# Side-chain replacements in a minibinder for the ribonuclease P protein

The binder covered a largely basic surface of the ribonuclease P protein component from Actinomycetes. There, a helix with an acidic beginning lay beside β-strands, offering a hydrophobic patch bordered by arginines and lysines.

Target sequence: MLPAAHRLTDSDAFRLTVRSGRRAGTRLLVVHLLVEESADQQPAQVGFTVSKAVGNAVVRNRVKRRLRHLTREHLSTLEELPGRVTMVVRALPASATATSAELGNDLQHSLGRLLGARVPA

Starting binder, 90 residues: SVEEELKEIIAGLNVDEKEKLFFFLVYLYFFLQADGENYEDARKFYLEGRKELGEEVADRVVELVKDDPDSIDDFIFMAYDALFEARANQ

Predicted structure:
């Protein structure tokens, strides 16, 4: 379960992350990541959405739970970034039949692309 | 379907209106989930978004969401994808 301190509940932060953040995706999911230079530090905030095509409410809630669990493993890495970090993870229809290992690999891959692109500066 | 109707609405919007639709859908998404402490702010953002997009268009979108509430997640990203493509083609 993702602790409440890490849940993205601010609609402005959500829309800024999707609109202006960096984006990386796979067949299973898309990650939007925004790092803002900020005067205030806070725990990284993560939001999740699931496409209707993934399935009914039971299936969609299961996919969300898996993604929340997998994302918890990356929080320390996100909090090493300089500034306020917000992230939105979108589950795509193929995630309905994906294993937790496949979801975890794709999440790690997407984050690796987003974080690797920042390093060369 | 509600998706087809939203696509028709999006097709009639210019780039600025597509962005306002994206914002409105995010505000609606959080308002539908709002409880306790978050309700007043969520309601305020929803009403501001409704005014900015235009009440006639916003209310049509709300009716689509009422017809199929599970569509709201997809609607957000349909609007985002349309906005992203419109800006890439400028």
């Amino acid at each position: 379960m993702l602790p409440a301190a890490h849940r993205l509940t601010d609609s402005d932060a959500f829309r800024l992350t999707v609109r202006s953040g960096r984006r990386a995706g796979t067949r299973l999911l898309v990650v939007h990541l925004l790092v803002e230079e900020s005067a205030d530090q806070q725990p990284a905030q993560v939001g999740f959405t699931v496409s209707k095509a993934v399935g009914n409410a039971v299936v969609r809630n299961r996919v969300k739970r898996r993604l929340r669990h997998l994302t918890r493993e990356h929080l320390s890495t996100l909090e090493e970034l300089p500034g306020r970090v917000t992230m939105v993870v979108r589950a795509l229809p193929a995630s309905a039949t994906a294993t937790s290992a496949e979801l975890g690999n794709d999440l790690q891959h997407s984050l690796g692309r987003l974080l690797g692109a920042r390093v060369p500066a | 379907s509600v998706e087809e109707e939203l696509k028709e609405i999006i097709a009639g919007l210019n780039v600025d209106e597509k962005e306002k639709l994206f914002f409105f859908l995010v505000y609606l998404y959080f308002f539908l989930q709002a409880d306790g402490e978050n309700y007043e702010d969520a309601r305020k953002f929803y009403l501001e978004g409704r005014k900015e997009l235009g009440e006639e268009v916003a209310d049509r979108v709300v009716e689509l969401v009422k017809d199929d509430p599970d569509s709201i997640d997809d609607f957000i990203f349909m609007a985002y994808d349309a906005l992203f493509e419109a800006r890439a083609n400028q």

Binder helix 2 lay along target residues Thr9 to Arg19, while helix 5 reached from target Val18 across the strands to Lys52 and Arg60. All structures and outcomes here were computed, not measured. Each variant was made from, and compared with, the best design so far, called the template.

## 1. Phe23→Trp + Tyr29→His

In binder helix 2, Phe23 rested against target Arg15, and Tyr29 grazed target Phe48, Thr49 and Lys64. The variant was predicted to perform worse than the template. It could not be placed reliably on the target, so no contacts explained the result.

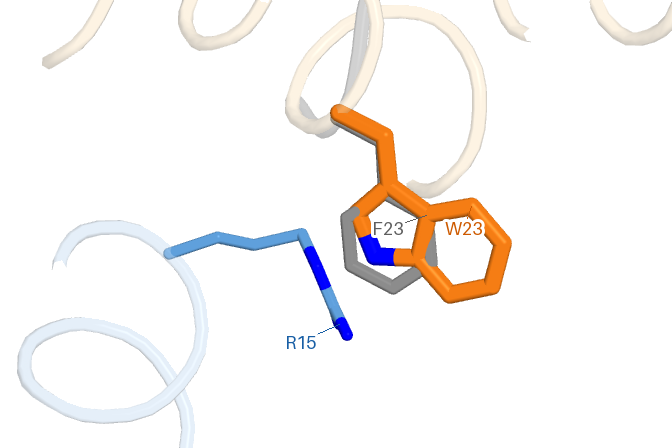
Phe23→Trp beside target Arg15, with the old side chain gray, the new one orange and target residues blue. In every panel, a dashed line is a polar contact in that particular model; the text counts only contacts that most of the models share.

## 2. Ala42→Glu + Phe45→Lys

In binder helix 3, Ala42 made no lasting contact, and Phe45 lay against target Asp12. Set against the template, this variant was a far stronger predicted binder, and both replacements were kept.

Lys45 formed salt bridges with target Asp10 and Asp12. Glu42 hydrogen-bonded to target Ser11, despite the nearby charge of Asp10, and binder Asn38 gained a hydrogen bond to target Thr9. Together, the replacements probably matched this polar, acidic patch better.

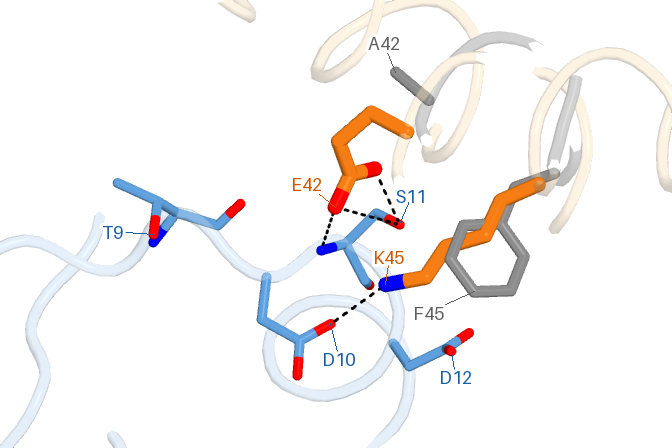
Ala42→Glu + Phe45→Lys with target Thr9, Asp10, Ser11 and Asp12.

## 3. Asn14→Asp + Tyr80→Phe

Binder Asn14 sat in a loop without a steady partner, while Tyr80 in helix 5 touched target Val18. Our model suggested that the pair greatly hindered recognition of the target. No dependable complex emerged. The missing hydroxyl may have mattered, since Tyr80 hydrogen-bonded to target Arg23 in the starting design.

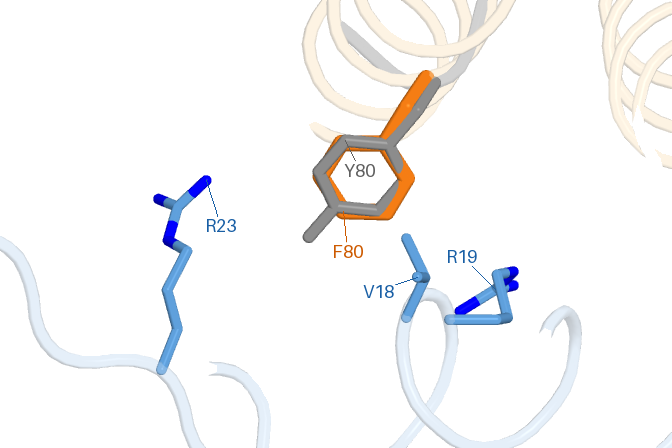
Tyr80→Phe, overlaid on the template's pose, with target Val18, Arg19 and Arg23.

## 4. Asp68→Trp + Phe77→Tyr

Binder loop residue Asp68 formed a salt bridge with target Lys52, and Phe77 in helix 5 nestled against target Val18, Thr49 and Arg90. The predicted binding outcome was a large loss.

Trp68 only brushed Lys52, while Tyr77 left Thr49 and hydrogen-bonded to target His32. Either the broken charge pair or a hydroxyl in a hydrophobic site could have been responsible.

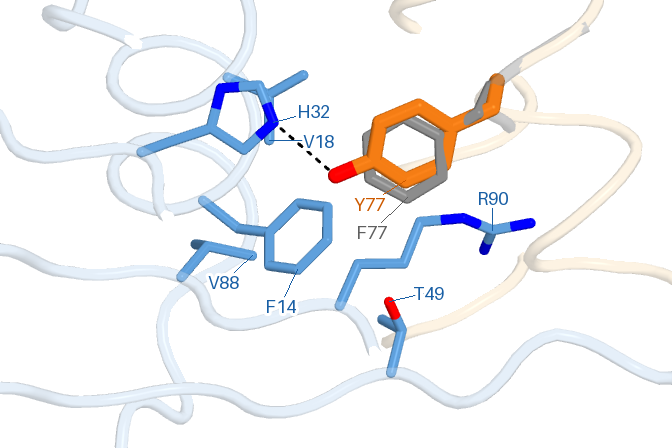
Phe77→Tyr among target Val18, His32, Thr49 and Arg90.

## 5. Tyr27→Glu + Phe77→Val

Tyr27 in binder helix 2 touched target Ser11 and hydrogen-bonded to target Asp12 and Arg15, while Phe77 covered the hydrophobic patch. The variant was predicted to perform far worse than the template. Its binding geometry was uncertain, but removing two aromatic rings plausibly sacrificed much packing.

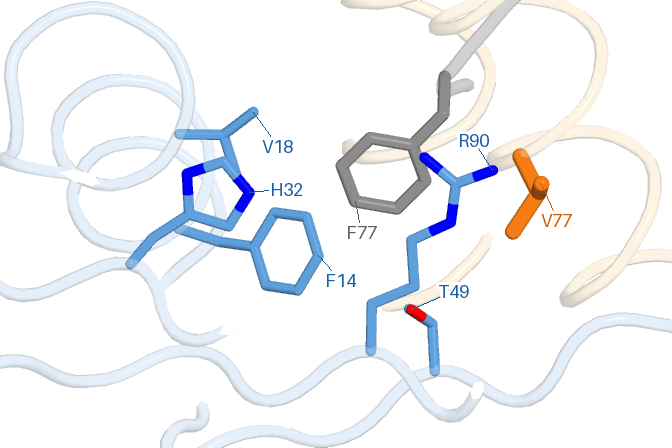
Phe77→Val with target Phe14, Val18, Thr49 and Arg90.

## 6. Tyr29→Val + Lys45→Tyr

Binder Tyr29 touched target Thr49 and hydrogen-bonded to the backbone of target Phe48, while Lys45 bridged target Asp10 and Asp12. Compared with the template, the variant was a much weaker predicted binder.

Val29 lost contact, Tyr45 merely leaned on Asp12, and the binder shifted position. Losing the positive charge beside the aspartates was one likely cause.

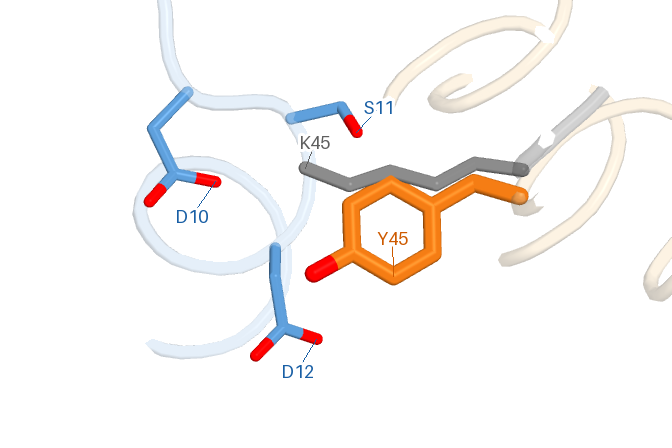
Lys45→Tyr beside target Asp10, Ser11 and Asp12.

## 7. Asp68→Gly + Arg87→Lys

Binder Asp68 paired with target Lys52, whereas Arg87 in helix 5 faced the like charge of target Arg19. The model suggested that these replacements severely impaired recognition.

Gly68 had no partner, and Lys87 still presented a positive charge to Arg19. The variant apparently gave up an attraction without relieving a repulsion.

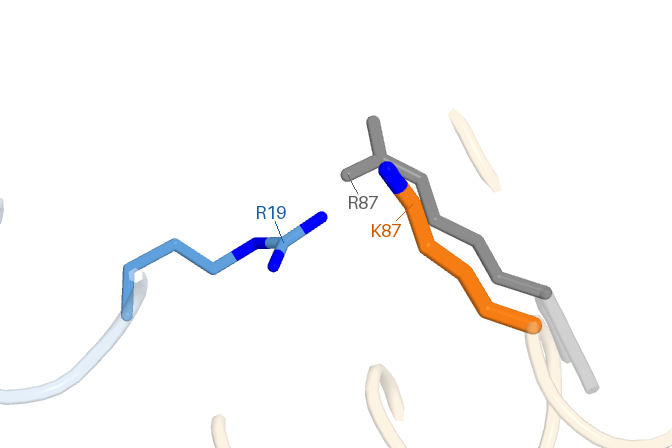
Arg87→Lys near target Arg19.

## 8. Tyr29→Glu + Phe30→Leu

Binder Tyr29 met target Phe48 and Thr49, and its neighbour Phe30 spanned target Thr9, Asp10, Ser11 and Phe14. Relative to the template, the computed binding outcome was a heavy loss. No reliable arrangement was found, perhaps because neither new side chain supplied a ring's broad surface.

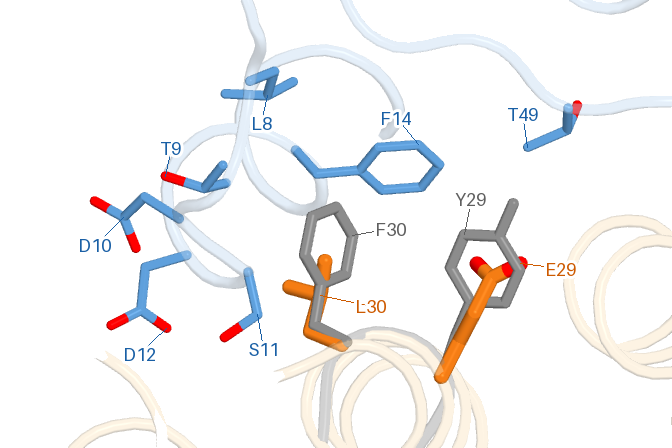
Tyr29→Glu + Phe30→Leu, overlaid on the template's pose, with target Thr9, Asp10, Ser11, Phe14 and Thr49.

## 9. Asp73→Glu + Arg87→Glu

In binder helix 5, Asp73 touched target Thr49 and Val50, hydrogen-bonding to the latter's backbone, while Arg87 lay near target Arg19. The variant was predicted to perform better and became the template.

The longer Glu73 kept the backbone bond and formed a salt bridge with target Lys64. Glu87 paired with Arg19, which binder Leu83 now also touched. Better charge matching probably outweighed the loss of binder Tyr29's contacts.

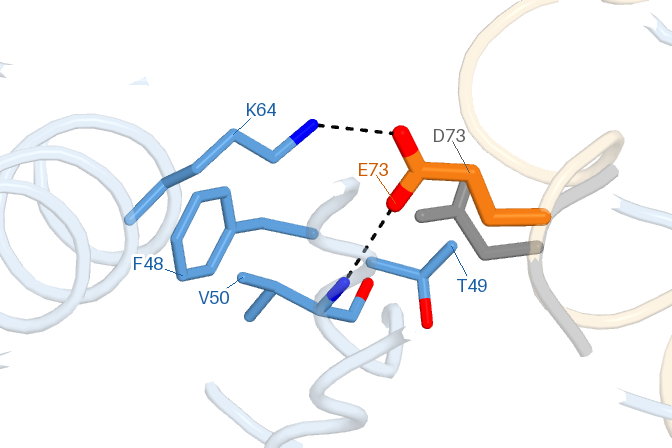
Asp73→Glu with target Phe48, Thr49, Val50 and Lys64.

## 10. Tyr27→Glu + Lys45→His

Binder Tyr27 hydrogen-bonded to target Asp12 and Arg15, and Lys45 paired with target Asp10 and Asp12. Set against the template, the variant was a weaker predicted binder.

Glu27 brought negative charge close to Asp12, while His45 made hydrogen bonds to target Ser11 and Asp12 in place of salt bridges. Both changes seemed less suited to the acidic patch.

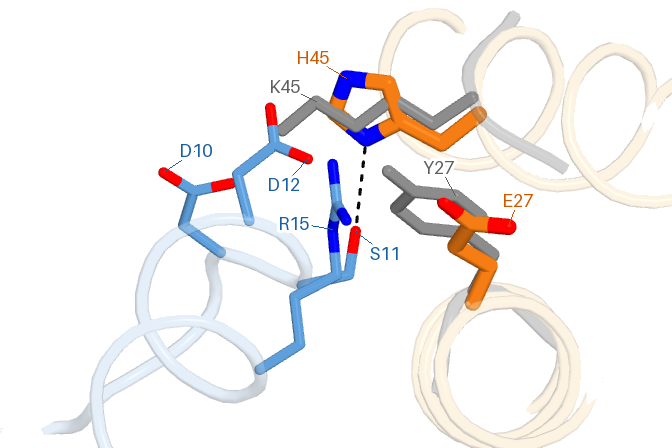
Tyr27→Glu + Lys45→His with target Asp10, Ser11, Asp12 and Arg15.

## 11. Asp74→Ala + Asp81→Ser

In binder helix 5, Asp74 hydrogen-bonded to target Ser51 and the Lys52 backbone, while Asp81 skimmed target Arg90. Our model suggested that the pair hindered recognition.

Ala74 scarcely reached Lys52, Ser81 had no steady contact, and binder Glu3 lost its salt bridge to Lys52. The missing hydrogen bonds offered a plausible explanation.

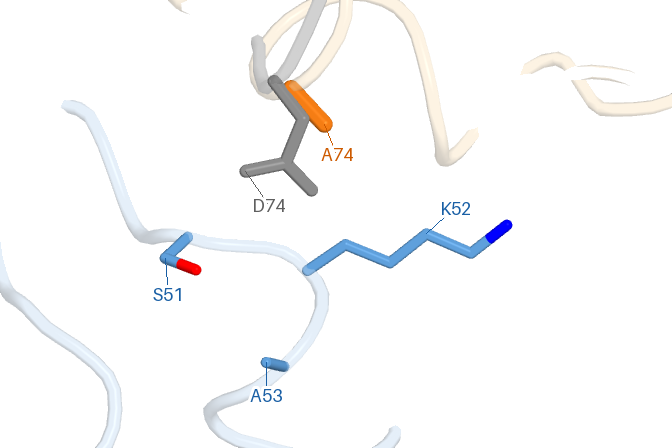
Asp74→Ala beside target Ser51, Lys52 and Ala53.

## 12. Phe30→Gln + Phe77→Ile

Binder Phe30 covered target Thr9 to Ser11 and Phe14, and binder Phe77 met target Val18, Thr49 and Arg90. The predicted result was a large loss of binding. The complex could not be modelled with confidence, consistent with one or both rings acting as anchors.

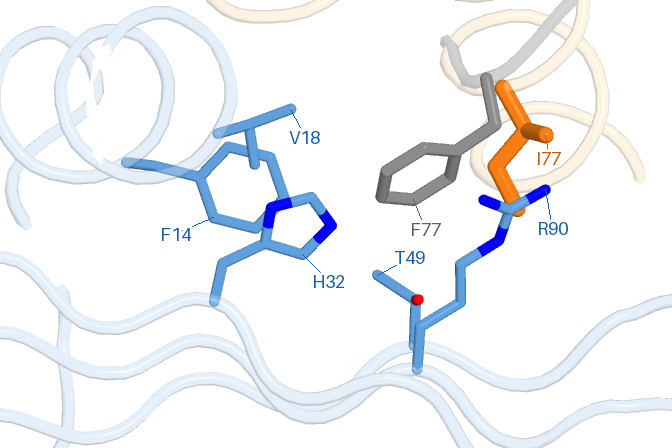
Phe77→Ile, overlaid on the template's pose, with target Val18, Thr49 and Arg90.

## 13. Glu42→Pro + Phe77→His

Binder Glu42 hydrogen-bonded to target Ser11, while Phe77 occupied the patch around target Val18. The variant was expected to perform far worse than the template.

Pro42 made no steady contact, and binder Asn38 lost its bond to target Thr9. His77 stayed against target Arg90 and hydrogen-bonded to target Thr49, but left Val18. Proline may have disturbed helix 3, and histidine may have been too polar.

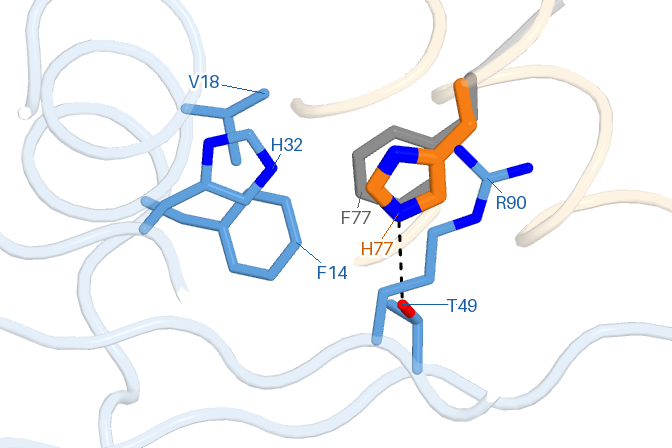
Phe77→His among target Val18, His32, Thr49 and Arg90.

## 14. Phe22→Tyr + Asp70→Thr

Phe22 in binder helix 2 lay against target Arg15 and Val18, and Asp70 in helix 5 formed a salt bridge with target Arg60. The variant was predicted to be a roughly equivalent binder, and the template was retained.

Tyr22 hydrogen-bonded to the Arg15 backbone and exchanged Val18 for target Arg19. Thr70 touched Arg60 without the charge pair. The effects may have cancelled, or both may have been small.

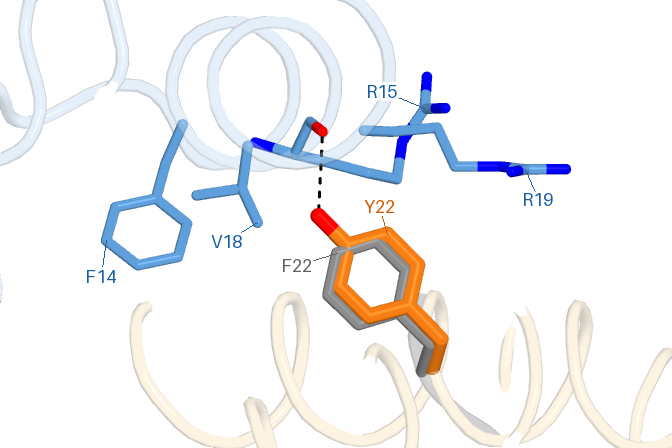
Phe22→Tyr with target Arg15, Val18 and Arg19.

## 15. Glu19→Asp + Asp68→Pro

Glu19 in binder helix 2 paired with target Arg19, as Asp68 did with target Lys52. The model suggested that the replacements weakened recognition.

Asp19 preserved its salt bridge, but Lys52 lost its bridges to binder positions 68 and 3. The loop replacement was therefore the likelier cause, although it was not tested alone.

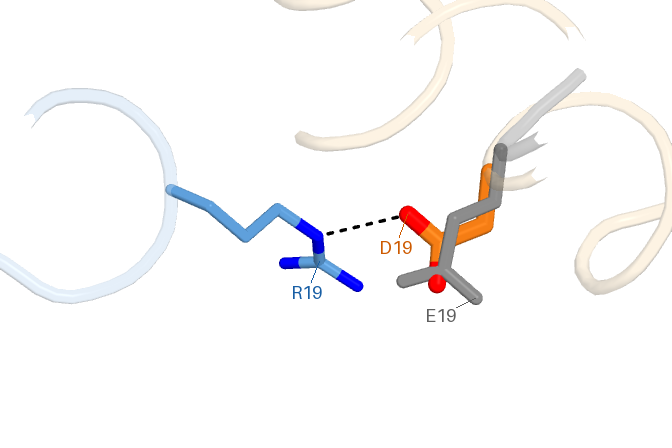
Glu19→Asp beside target Arg19.

## 16. Phe23→Val + Phe84→Leu

Binder Phe23 rested on target Arg15, and Phe84 in helix 5 grazed target Arg23. The predicted binding outcome was a gain over the template, and both replacements were kept.

Val23 still met Arg15, Leu84 lightly touched target Arg19 and Arg23, and binder Tyr27 gained packing against target Asp12. Smaller side chains may have eased the fit, but these modest contact changes did not clearly explain the gain.

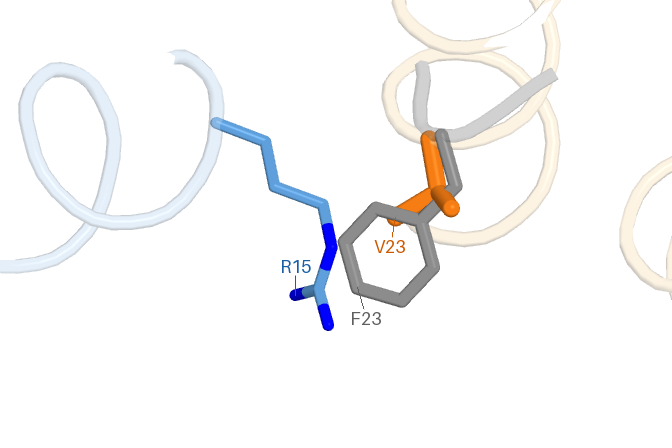
Phe23→Val beside target Arg15.

## The best design and what the target favored

Variant 16 was the best design, with a confidently modelled interface and far better predicted binding than the start. It carried Phe23→Val + Ala42→Glu + Phe45→Lys + Asp73→Glu + Phe84→Leu + Arg87→Glu.

Final sequence: SVEEELKEIIAGLNVDEKEKLFVFLVYLYFFLQADGENYEDERKKYLEGRKELGEEVADRVVELVKDDPDSIEDFIFMAYDALLEAEANQ

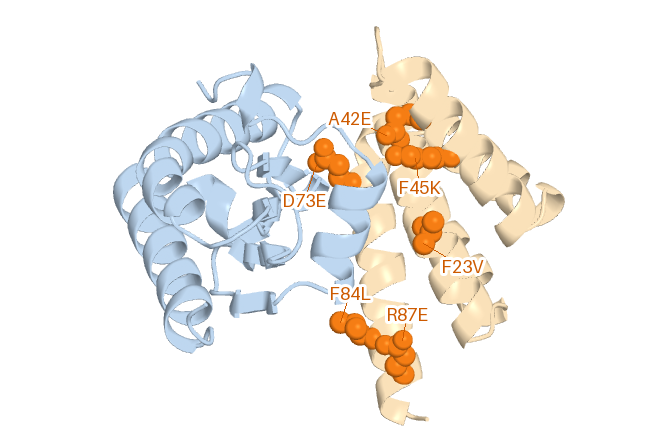
The final complex, with the target pale blue, the binder pale orange and side chains that differ from the start as orange spheres.

Because replacements came in pairs, preferences at single positions remained inferences. The predictions favored an aromatic core on the binder: Tyr27 and Phe30 around target Ser11, and Phe77 and Tyr80 around target Val18. Smaller hydrophobic side chains suited binder positions 23 and 84.

Around this core, they favored complementary charge. Binder Lys45 faced target Asp10 and Asp12, while acidic residues at binder positions 68, 73 and 87 faced target Lys52, Lys64 and Arg19, respectively. Binder Glu42 and Asp74 supplied hydrogen bonds to target Ser11 and Ser51.

The predictions disfavored variants that replaced the core rings or binder Tyr29, even with similar side chains, or that enlarged position 23. They also argued against removing the charge at binder positions 45, 68 or 74, and against placing proline in helix 3.